Client: Here is the target, a LysR family transcriptional regulator from Actinomycetes: MDVDLRLVRYFTVVAEHGNVHRAATALRIAQPSLSRQIQRLEAGLGVRLFDRTNRGSRLTAAGEAYLAEARGLLRAAERARNRARAAADPGTLVIGYTGNLPVTAAVRELRLRYPRATVHTRHLLCADVRPALLDRRVGAVLARLPFPSAGLDLGVLYEHPRVLVMPADHRLAGRDAVTLADFADVPLVRYADPALDAYWRVDPRPDGAPAPDGPLALTVEDKLELVATGDALTLAPADERPDTLRSDLTAVPVRDLPPSTVVLATRAGTTDPMIDDLRTVLTPR

And here is the starting 65-residue minibinder: SEEEAKKITAKEFKEELKEVGTSPEKIKKALKEVEARDDLTDDLKFLGEVMFKQRLKIVNIAKKQ

The predicted pose of the binder on its target:
């Protein structure tokens, strides 16, 4: 059974407009021609995808089910086209990353696989991830949640538990784990970005109460010094290499917090083979 | 209108969150309501999303204890 992707695309446009006449205008084709093409698709499937209404076309149950699959088919076709073009003449990829997330090994692997491509990196703040992607300043971003993601596809790569970072001689140091209750009244270092602040201080706390007030840090260095002097503690993602933490600091896992999630972010519907390979390289084995 | 768009501050919004509590059903309802509200800026919608999604996950971890 052959799939006619032109008919599939016409179907998605009609579904999006809810009206064959408006869809035909958007596609710049005659409305009777679009109607015939939709009827051809329905005949090939043996089902109706639309119910006629007084003022438009509504999806049937079969139409709702097919819409999700139709979008997947169109993305797969675009991916195949982009793979062929990249094999012939790969372009430029700018890889964004947030925080201290490691990108070097992935960049080196992509350059080996695509020696004629240009691969660059760009550090981003979490608030800049979505704008950089939507403005096409980057092609993909290795980023830690949370950040605004409307219009993006997010692929989870890995997670790290959250830990409480404290002076090495702190009363909680050396425990196997702590809970939110164990430091309920302890100030945590604040962030300038309100969403990061809410996430990393757990503010408000689960019962709706505000987290204790704490000092604002503008840099990682300020944050670590505030913790070392005892002015506040901080929550952070667990480091795979705990021996890289300053010797005057220590970290204890927090057992009642969800882990921190790292994703590869792209514009919704991206079908770039270099990005597919990037995702594979960045996914832990 | 512009007047209605500027009625809720981050501080006022955080005060509203106290009333939601710890019921997973109420938290899920509040999360859907945040998405639908026209009196929240996009920044406040995102803040509410982060706060309620996190609270929901923490409450669910506690129930699994």
């Amino acid at each position: 059974m052959d799939v006619d992707l032109r008919l599939v695309r016409y179907f998605t446009v009609v579904a999006e407009h809810g009206n064959v006449h408006r869809a035909a205008t958007a596609l710049r084709i005659a409305q009777p021609s679009l109607s015939r093409q939709i009827q051809r698709l329905e005949a090939g499937l043996g089902v109706r995808l639309f119910d006629r209404t007084n003022r438009g076309s509504r999806l049937t149950a079969a139409g709702e089910a097919y819409l999700a699959e139709a979008r997947g088919l169109l993305r797969a076709a675009e991916r195949a086209r982009n793979r062929a073009r990249a094999a012939a003449d790969p372009g430029t990829l700018v890889i964004g990353y947030t925080g201290n997330l490691p990108v070097t090994a992935a960049v080196r692997e992509l350059r080996l696989r695509y020696p004629r491509a240009t691969v660059h990196t760009r550090h981003l703040l979490c608030a800049d991830v979505r704008p950089a992607l939507l403005d096409r300043r980057v092609g993909a971003v290795l980023a830690r949640l949370p950040f605004p993601s409307a219009g993006l596809d997010l692929g989870v790569l890995y997670e790290h538990p959250r830990v409480l970072v404290m002076p090495a001689d702190h009363r909680l140091a050396g425990r196997d784990a702590v809970t939110l209750a164990d430091f309920a009244d302890v100030p945590l270092v604040r962030y300038a970005d309100p969403a990061l602040d809410a996430y990393w201080r757990v503010d408000p706390r689960p019962d709706g109460a505000p987290a204790p007030d704490g000092p604002l840090a503008l840099t990682v260095e300020d944050k670590l010094e505030l913790v070392a002097t005892g002015d506040a503690l901080t929550l952070a993602p667990a480091d795979e290499r705990p021996d890289t933490l300053r010797s005057d600091l220590t970290a204890v896992p927090v057992r009642d917090l969800p882990p921190s999630t790292v994703v590869l972010a792209t514009r919704a519907g991206t079908t770039d083979p270099m990005i597919d390979d990037l995702r594979t390289v960045l996914t832990p084995r | 209108s512009e007047e209605e768009a500027k009625k809720i501050t981050a501080k006022e919004f955080k005060e509203e969150l106290k009333e939601v509590g710890t019921s997973p059903e109420k938290i899920k309802k509040a999360l859907k309501e945040v998405e639908a509200r026209d009196d929240l800026t996009d920044d406040l919608k995102f803040l509410g999303e982060v706060m309620f999604k996190q609270r929901l996950k923490i409450v669910n971890i506690a129930k699994k204890q």

Where do they meet?

Consultant: Mainly along the binder's third helix, which lies across the target's Pro146–Pro148 loop, the helix bearing Ala195 and Tyr199, Arg162, and the loops around Pro204 and Pro258. Residues numbered above 65 are always the target's. All structures and binding effects here are computed, not measured.

Client: The first trial is L47M/Q54W. Leu47 grazes target Pro194, Ala195 and Ala198; Gln54 hydrogen-bonds to Arg162 and the backbone of Ala198 and Tyr199.

Consultant: It ranks far lower, with no reliable placement of the binder. Tryptophan probably cannot reproduce the amide's bonds, though Met47 may contribute.

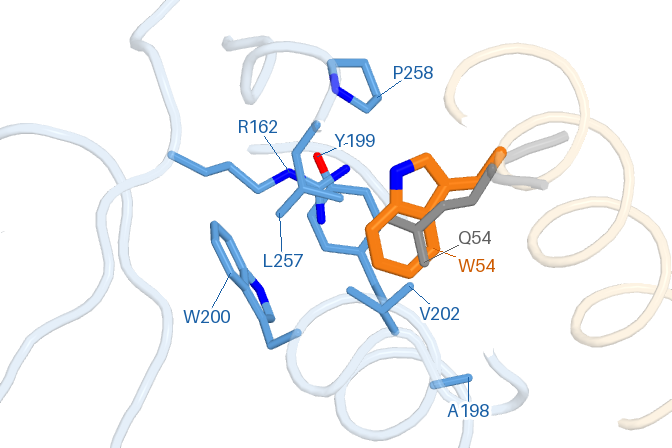
Q54W near target Arg162, Ala198 and Tyr199, overlaid on the earlier pose, with the old side chain gray, the new orange and the target blue. In every panel, a dashed line is a polar contact in that particular model; the discussion ignores those that don't recur across predictions.

Client: What about K18I/F46S/L47A? Lys18 brushes Gly208, Phe46 covers Pro146, Phe147, Pro148 and Ala195, and Leu47 makes its light contacts.

Consultant: Predicted binding is greatly reduced. Ile18 reaches Pro204, Gly208 and Pro210, and Ala47 meets Pro194 and Ala195, but Ser46 only skims Pro148 and Ala195. Uncovering that nonpolar patch is a plausible cause.

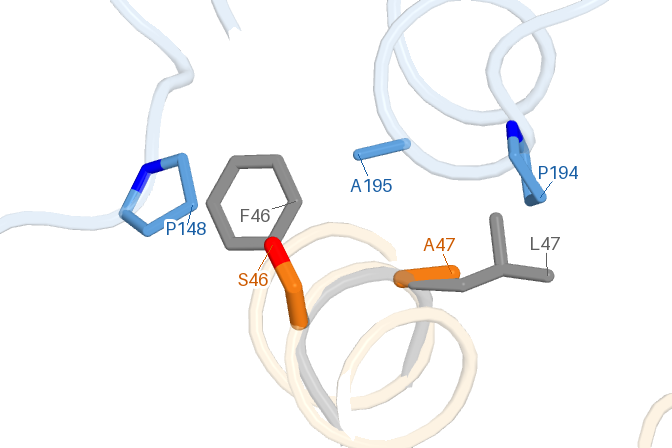
F46S/L47A by target Pro148, Pro194 and Ala195, with the old binder overlaid on the new pose.

Client: And L44Q/K57G? Leu44 has no lasting target contact; Lys57 rests against Pro258.

Consultant: The calculation favors it, so it becomes the parent sequence. Gln44 stays off the target and Gly57 hardly reaches Pro258. Binder Lys14 and Leu17 gain Pro204 and Leu47 settles against Ala195, while Met51 loses Pro204 and Ile58 loses Leu180. A shift in seating may explain the gain.

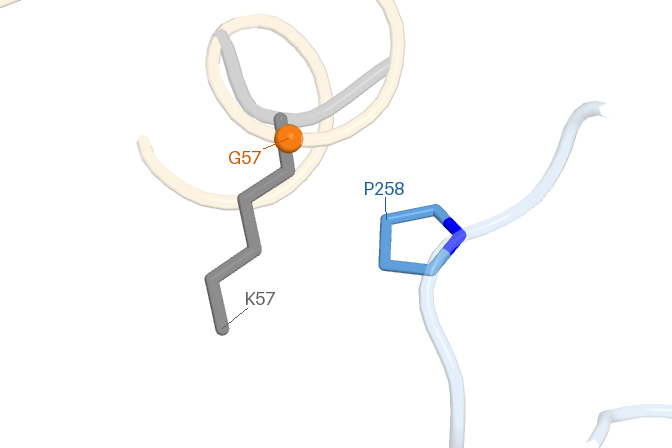
K57G beside target Pro258.

Client: Next is Q54N/Q65I. Gln54 has its hydrogen bonds and leans on Tyr199 and Val202; Gln65 bonds to the Arg255 backbone.

Consultant: This ranks worse. Asn54 keeps Arg162 and the Tyr199 packing but, one carbon shorter, apparently cannot reach the backbone. Ile65 also gives up its bond, so either loss could matter.

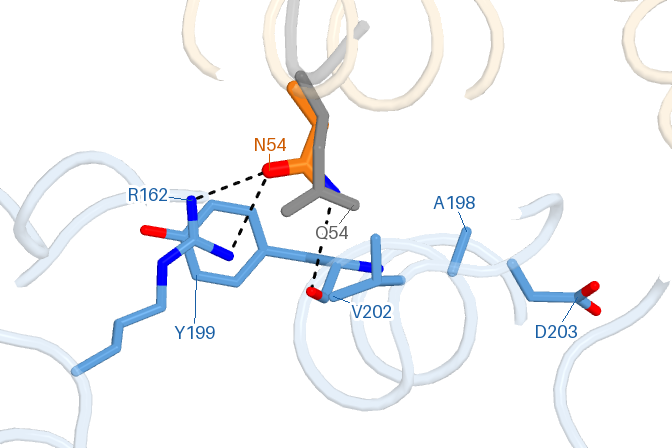
Q54N among target Arg162, Ala198, Tyr199 and Val202.

Client: How about E2A/K6I/S23D? None of the old residues consistently touches the target.

Consultant: It is predicted to improve binding and becomes the parent sequence. Ile6 now lies against Pro194, while Ala2 and Asp23 remain clear. A branched hydrocarbon suits proline's ring, which may be the benefit, though Ile6 is not tested alone.

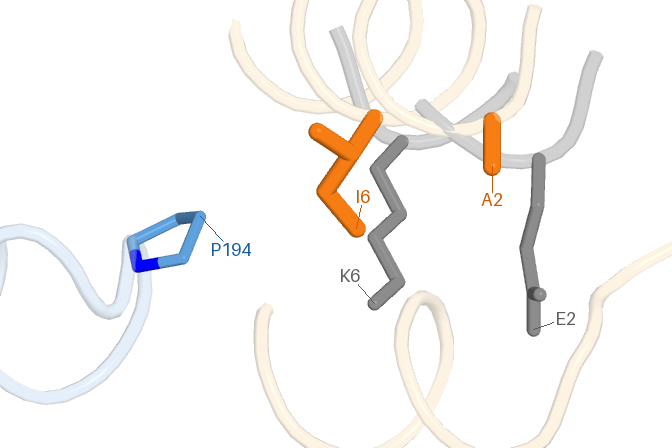
K6I/E2A, with target Pro194.

Client: What of V50T/Q54K/G57I? Val50 contacts Pro146, Ala195 and Tyr199, Gln54 holds its network, and Gly57 skims Pro258.

Consultant: The calculation strongly disfavors it and finds no dependable pose. Lysine would put a positive charge near Arg162, and threonine a hydroxyl in a nonpolar patch; both are plausible liabilities.

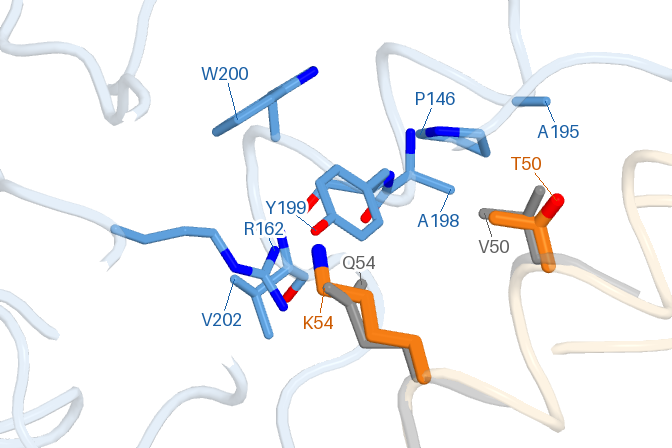
Q54K/V50T overlaid on the earlier pose, near target Pro146, Arg162 and Tyr199.

Client: Then F46S/G57V, changing the ring over Pro146–Pro148 and the glycine by Pro258?

Consultant: Predicted binding falls sharply. Val57 meets Pro258, but Ser46 retains only Pro148, and Gln54 loses its Tyr199 backbone bond. Serine appearing in another large drop casts suspicion on it.

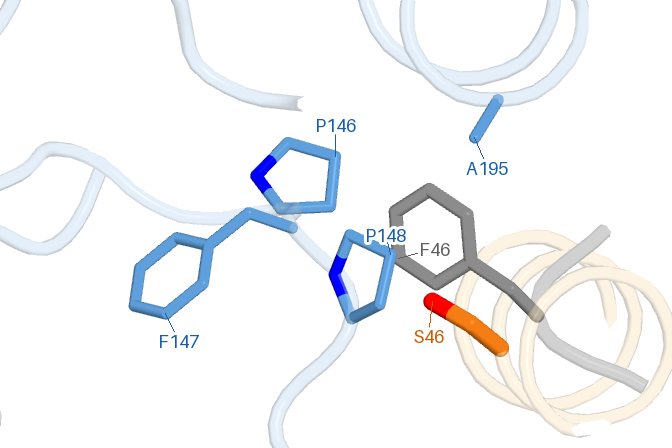
F46S beside target Pro146, Phe147, Pro148 and Ala195.

Client: And L17M/G57F? Leu17 sits against Pro204, and Gly57 just reaches Pro258.

Consultant: It ranks lower. Both new residues contact those same prolines, while Gln54 loses Val202 and Gln65 its Arg255 bond. The added bulk may nudge the helix, but that is uncertain.

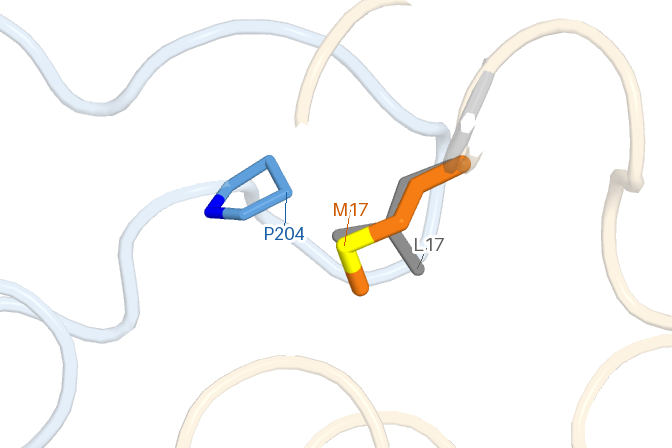
L17M by target Pro204, with the old binder overlaid on the new pose.

Client: What about F46N/R55H? Phe46 covers its patch; Arg55 bonds to the Arg205 backbone and lies along Pro206.

Consultant: Predicted binding is essentially unchanged. Asn46 keeps Phe147 and Pro148, and His55 keeps Pro206. Binder Val50 and Met51 gain Ala198, and Asp42 pairs with Arg130, perhaps offsetting several lost hydrogen bonds. So an aromatic ring at 46 seems dispensable in this combination.

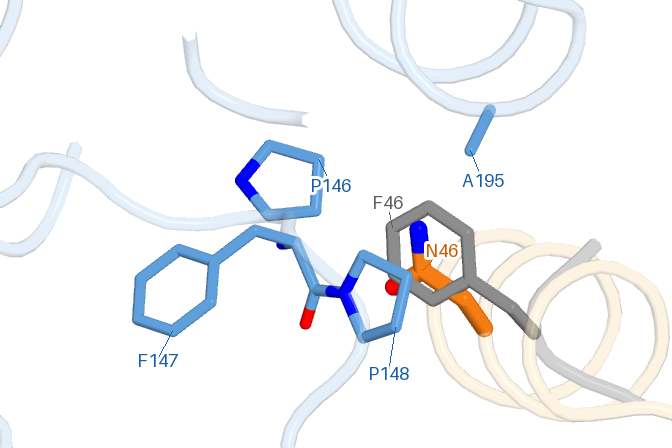
F46N beside target Pro146, Phe147, Pro148 and Ala195.

Client: Now E19M/G57E. Glu19 is off the interface, and Gly57 grazes Pro258.

Consultant: The ranking is about the same. Met19 stays clear and Glu57 meets Pro258, suggesting that fuller contact there adds little.

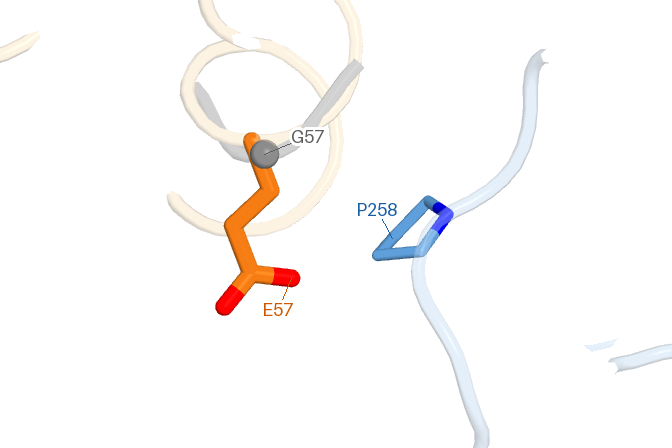
G57E beside target Pro258.

Client: How does L17F/Q54S/I61D fare? Leu17 touches Pro204, Gln54 has its network, and Ile61 nestles against Asp256, Leu257 and Pro258.

Consultant: Far worse in the ranking. Phe17 adds Gly208, but Ser54 loses hold of the target and Asp61 keeps only Pro258. Serine is probably too short, and aspartate ill suited to a greasy spot beside Asp256.

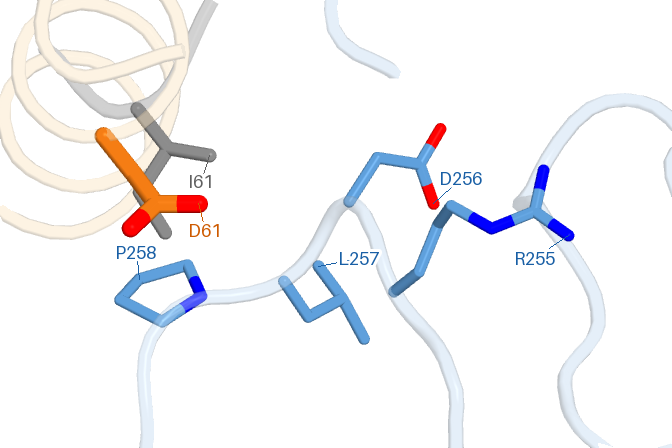
I61D near target Asp256, Leu257 and Pro258.

Client: And L47Y/Q54Y? Leu47 contacts Pro194 and Ala195; Gln54 bonds to Arg162 and the target backbone.

Consultant: The pair is predicted to impair binding severely. Tyr47 keeps both contacts, while Tyr54 lies against Pro146 and Tyr199 without hydrogen bonds. Packing apparently cannot replace them.

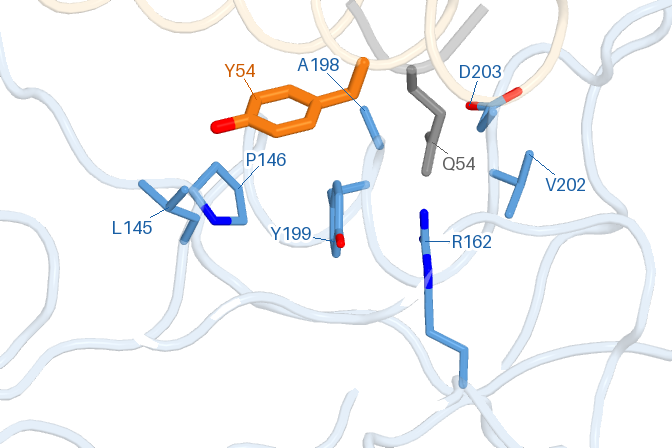
Q54Y among target Pro146, Arg162, Ala198 and Tyr199.

Client: What about G57K/V59A? Gly57 skims Pro258, and Val59 has no stable target contact.

Consultant: The calculation is roughly indifferent. Lys57 regains Pro258 and Ala59 stays clear. Since lysine returns at no evident cost, glycine may not account for the earlier L44Q/K57G gain.

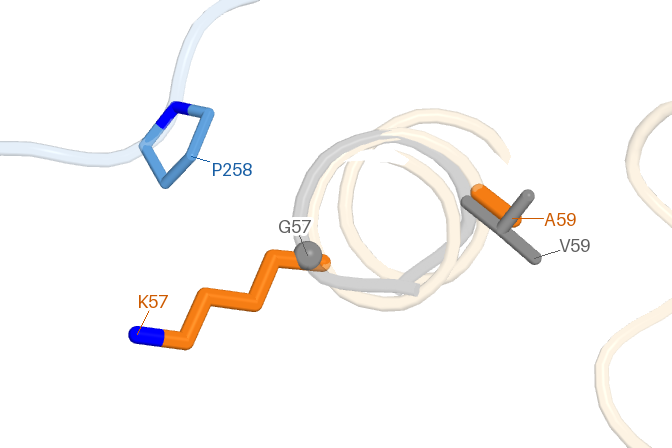
G57K/V59A, with target Pro258.

Client: Next, L17F/L47F/Q54E. The leucines touch Pro204 and Pro194/Ala195, respectively, and Gln54 has its usual bonds.

Consultant: It ranks much lower. Phe17 loses contact, and Phe47 trades Ala195 for Ala198. Glu54 forms a salt bridge with Arg162 but loses both backbone bonds, probably because a carboxylate cannot donate to carbonyls.

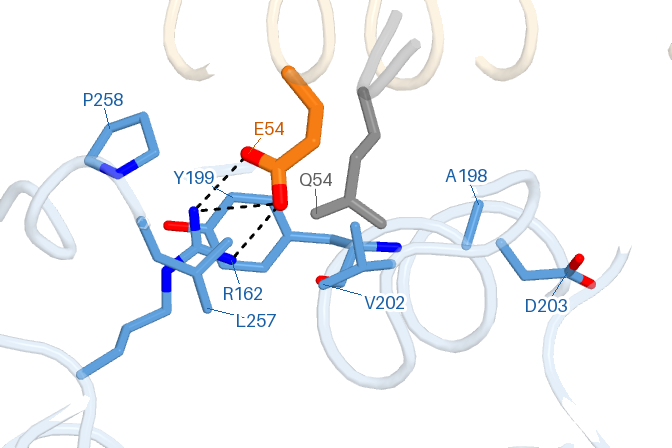
Q54E near target Arg162, Ala198 and Tyr199.

Client: And K18R/L47I/Q54R? Lys18 rests on Gly208, Leu47 on Pro194 and Ala195, and Gln54 links Arg162 with the backbone.

Consultant: It is heavily disfavored by the calculation. Arg18 adds a Gly208 backbone bond, and Ile47 keeps only Ala195. Arg54 bonds to the backbone of Ala198, Asp203 and Pro204 but loses Arg162. Glutamine's ability to both donate and accept may be what is missing.

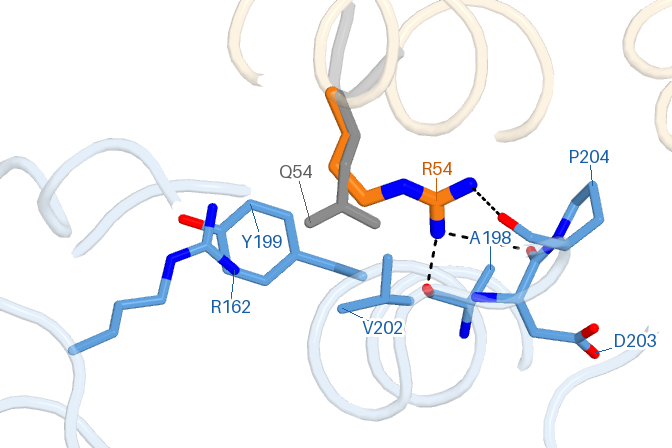
Q54R among target Arg162, Ala198, Asp203 and Pro204.

Client: What of F46W/R55E? Phe46 spans Pro146–Pro148 and Ala195; Arg55 holds the Arg205 backbone and Pro206.

Consultant: Predicted binding is reduced. Trp46 keeps every contact and adds a Phe147 backbone bond, whereas Glu55 loses both partners and meets Pro204. Glutamate is the likelier cause, perhaps because it brings negative charge near Asp203.

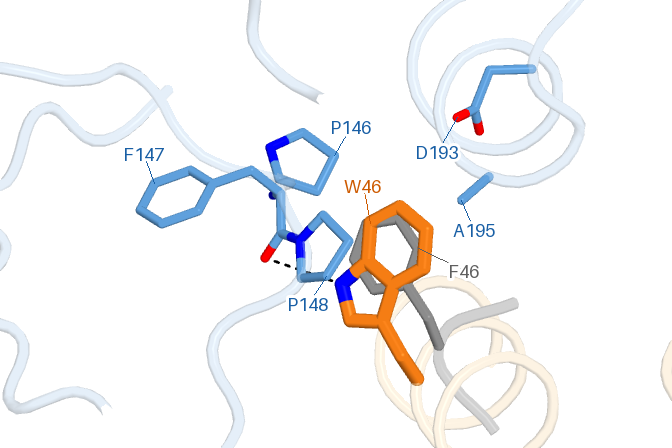
F46W beside target Pro146, Phe147, Pro148 and Ala195.

Client: And K14Q/F46G/G57V? Lys14 pairs with Asp203 and touches Pro204, Phe46 covers its patch, and Gly57 brushes Pro258.

Consultant: It ranks far worse, without a trustworthy pose. Glutamine cannot form the salt bridge, and glycine would bare the patch and could loosen the helix. Their shares cannot be separated.

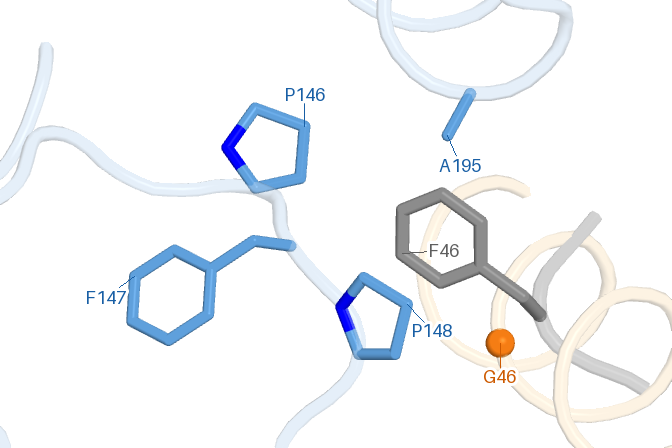
F46G beside target Pro146, Phe147, Pro148 and Ala195.

Client: Which design ranks best overall?

Consultant: The one carrying E2A/K6I/S23D/L44Q/K57G, which ranks above the start and has a confidently predicted interface: SAEEAIKITAKEFKEELKEVGTDPEKIKKALKEVEARDDLTDDQKFLGEVMFKQRLGIVNIAKKQ

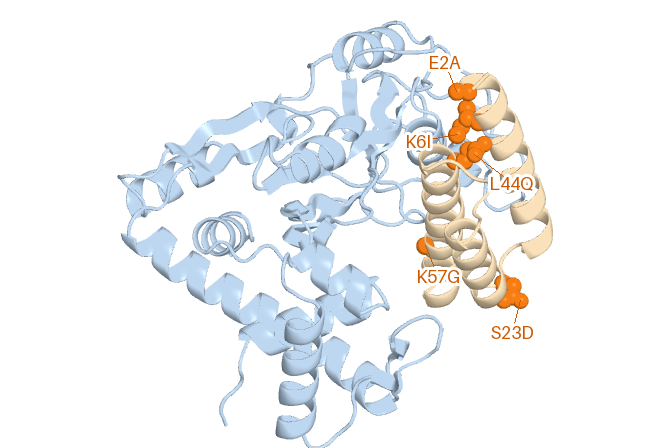
The final complex, target pale blue and binder pale orange, with side chains that differ from the start as orange spheres.

Client: So what does this target want?

Consultant: The predictions favor binder Gln54 most consistently, linking Arg162 to the Ala198 and Tyr199 backbone. Every replacement ranks lower, although each comes with other mutations.

Around it, the favored design covers a proline-rich surface with nonpolar side chains: Ile6 and Leu47 at Pro194, Leu17 at Pro204, Phe46 and Val50 at Pro146, and Ile58 and Ile61 at Leu257. Lys14 pairs with Asp203, while Arg55 and Gln65 bond to loop backbones.

Position 57 accepts glycine, lysine or glutamate, and asparagine at 46 is tolerated alongside His55. With the caveat that mutations come in groups, the predictions argue against replacing Gln54, serine or glycine at 46, threonine at 50, and acids at 55 or 61.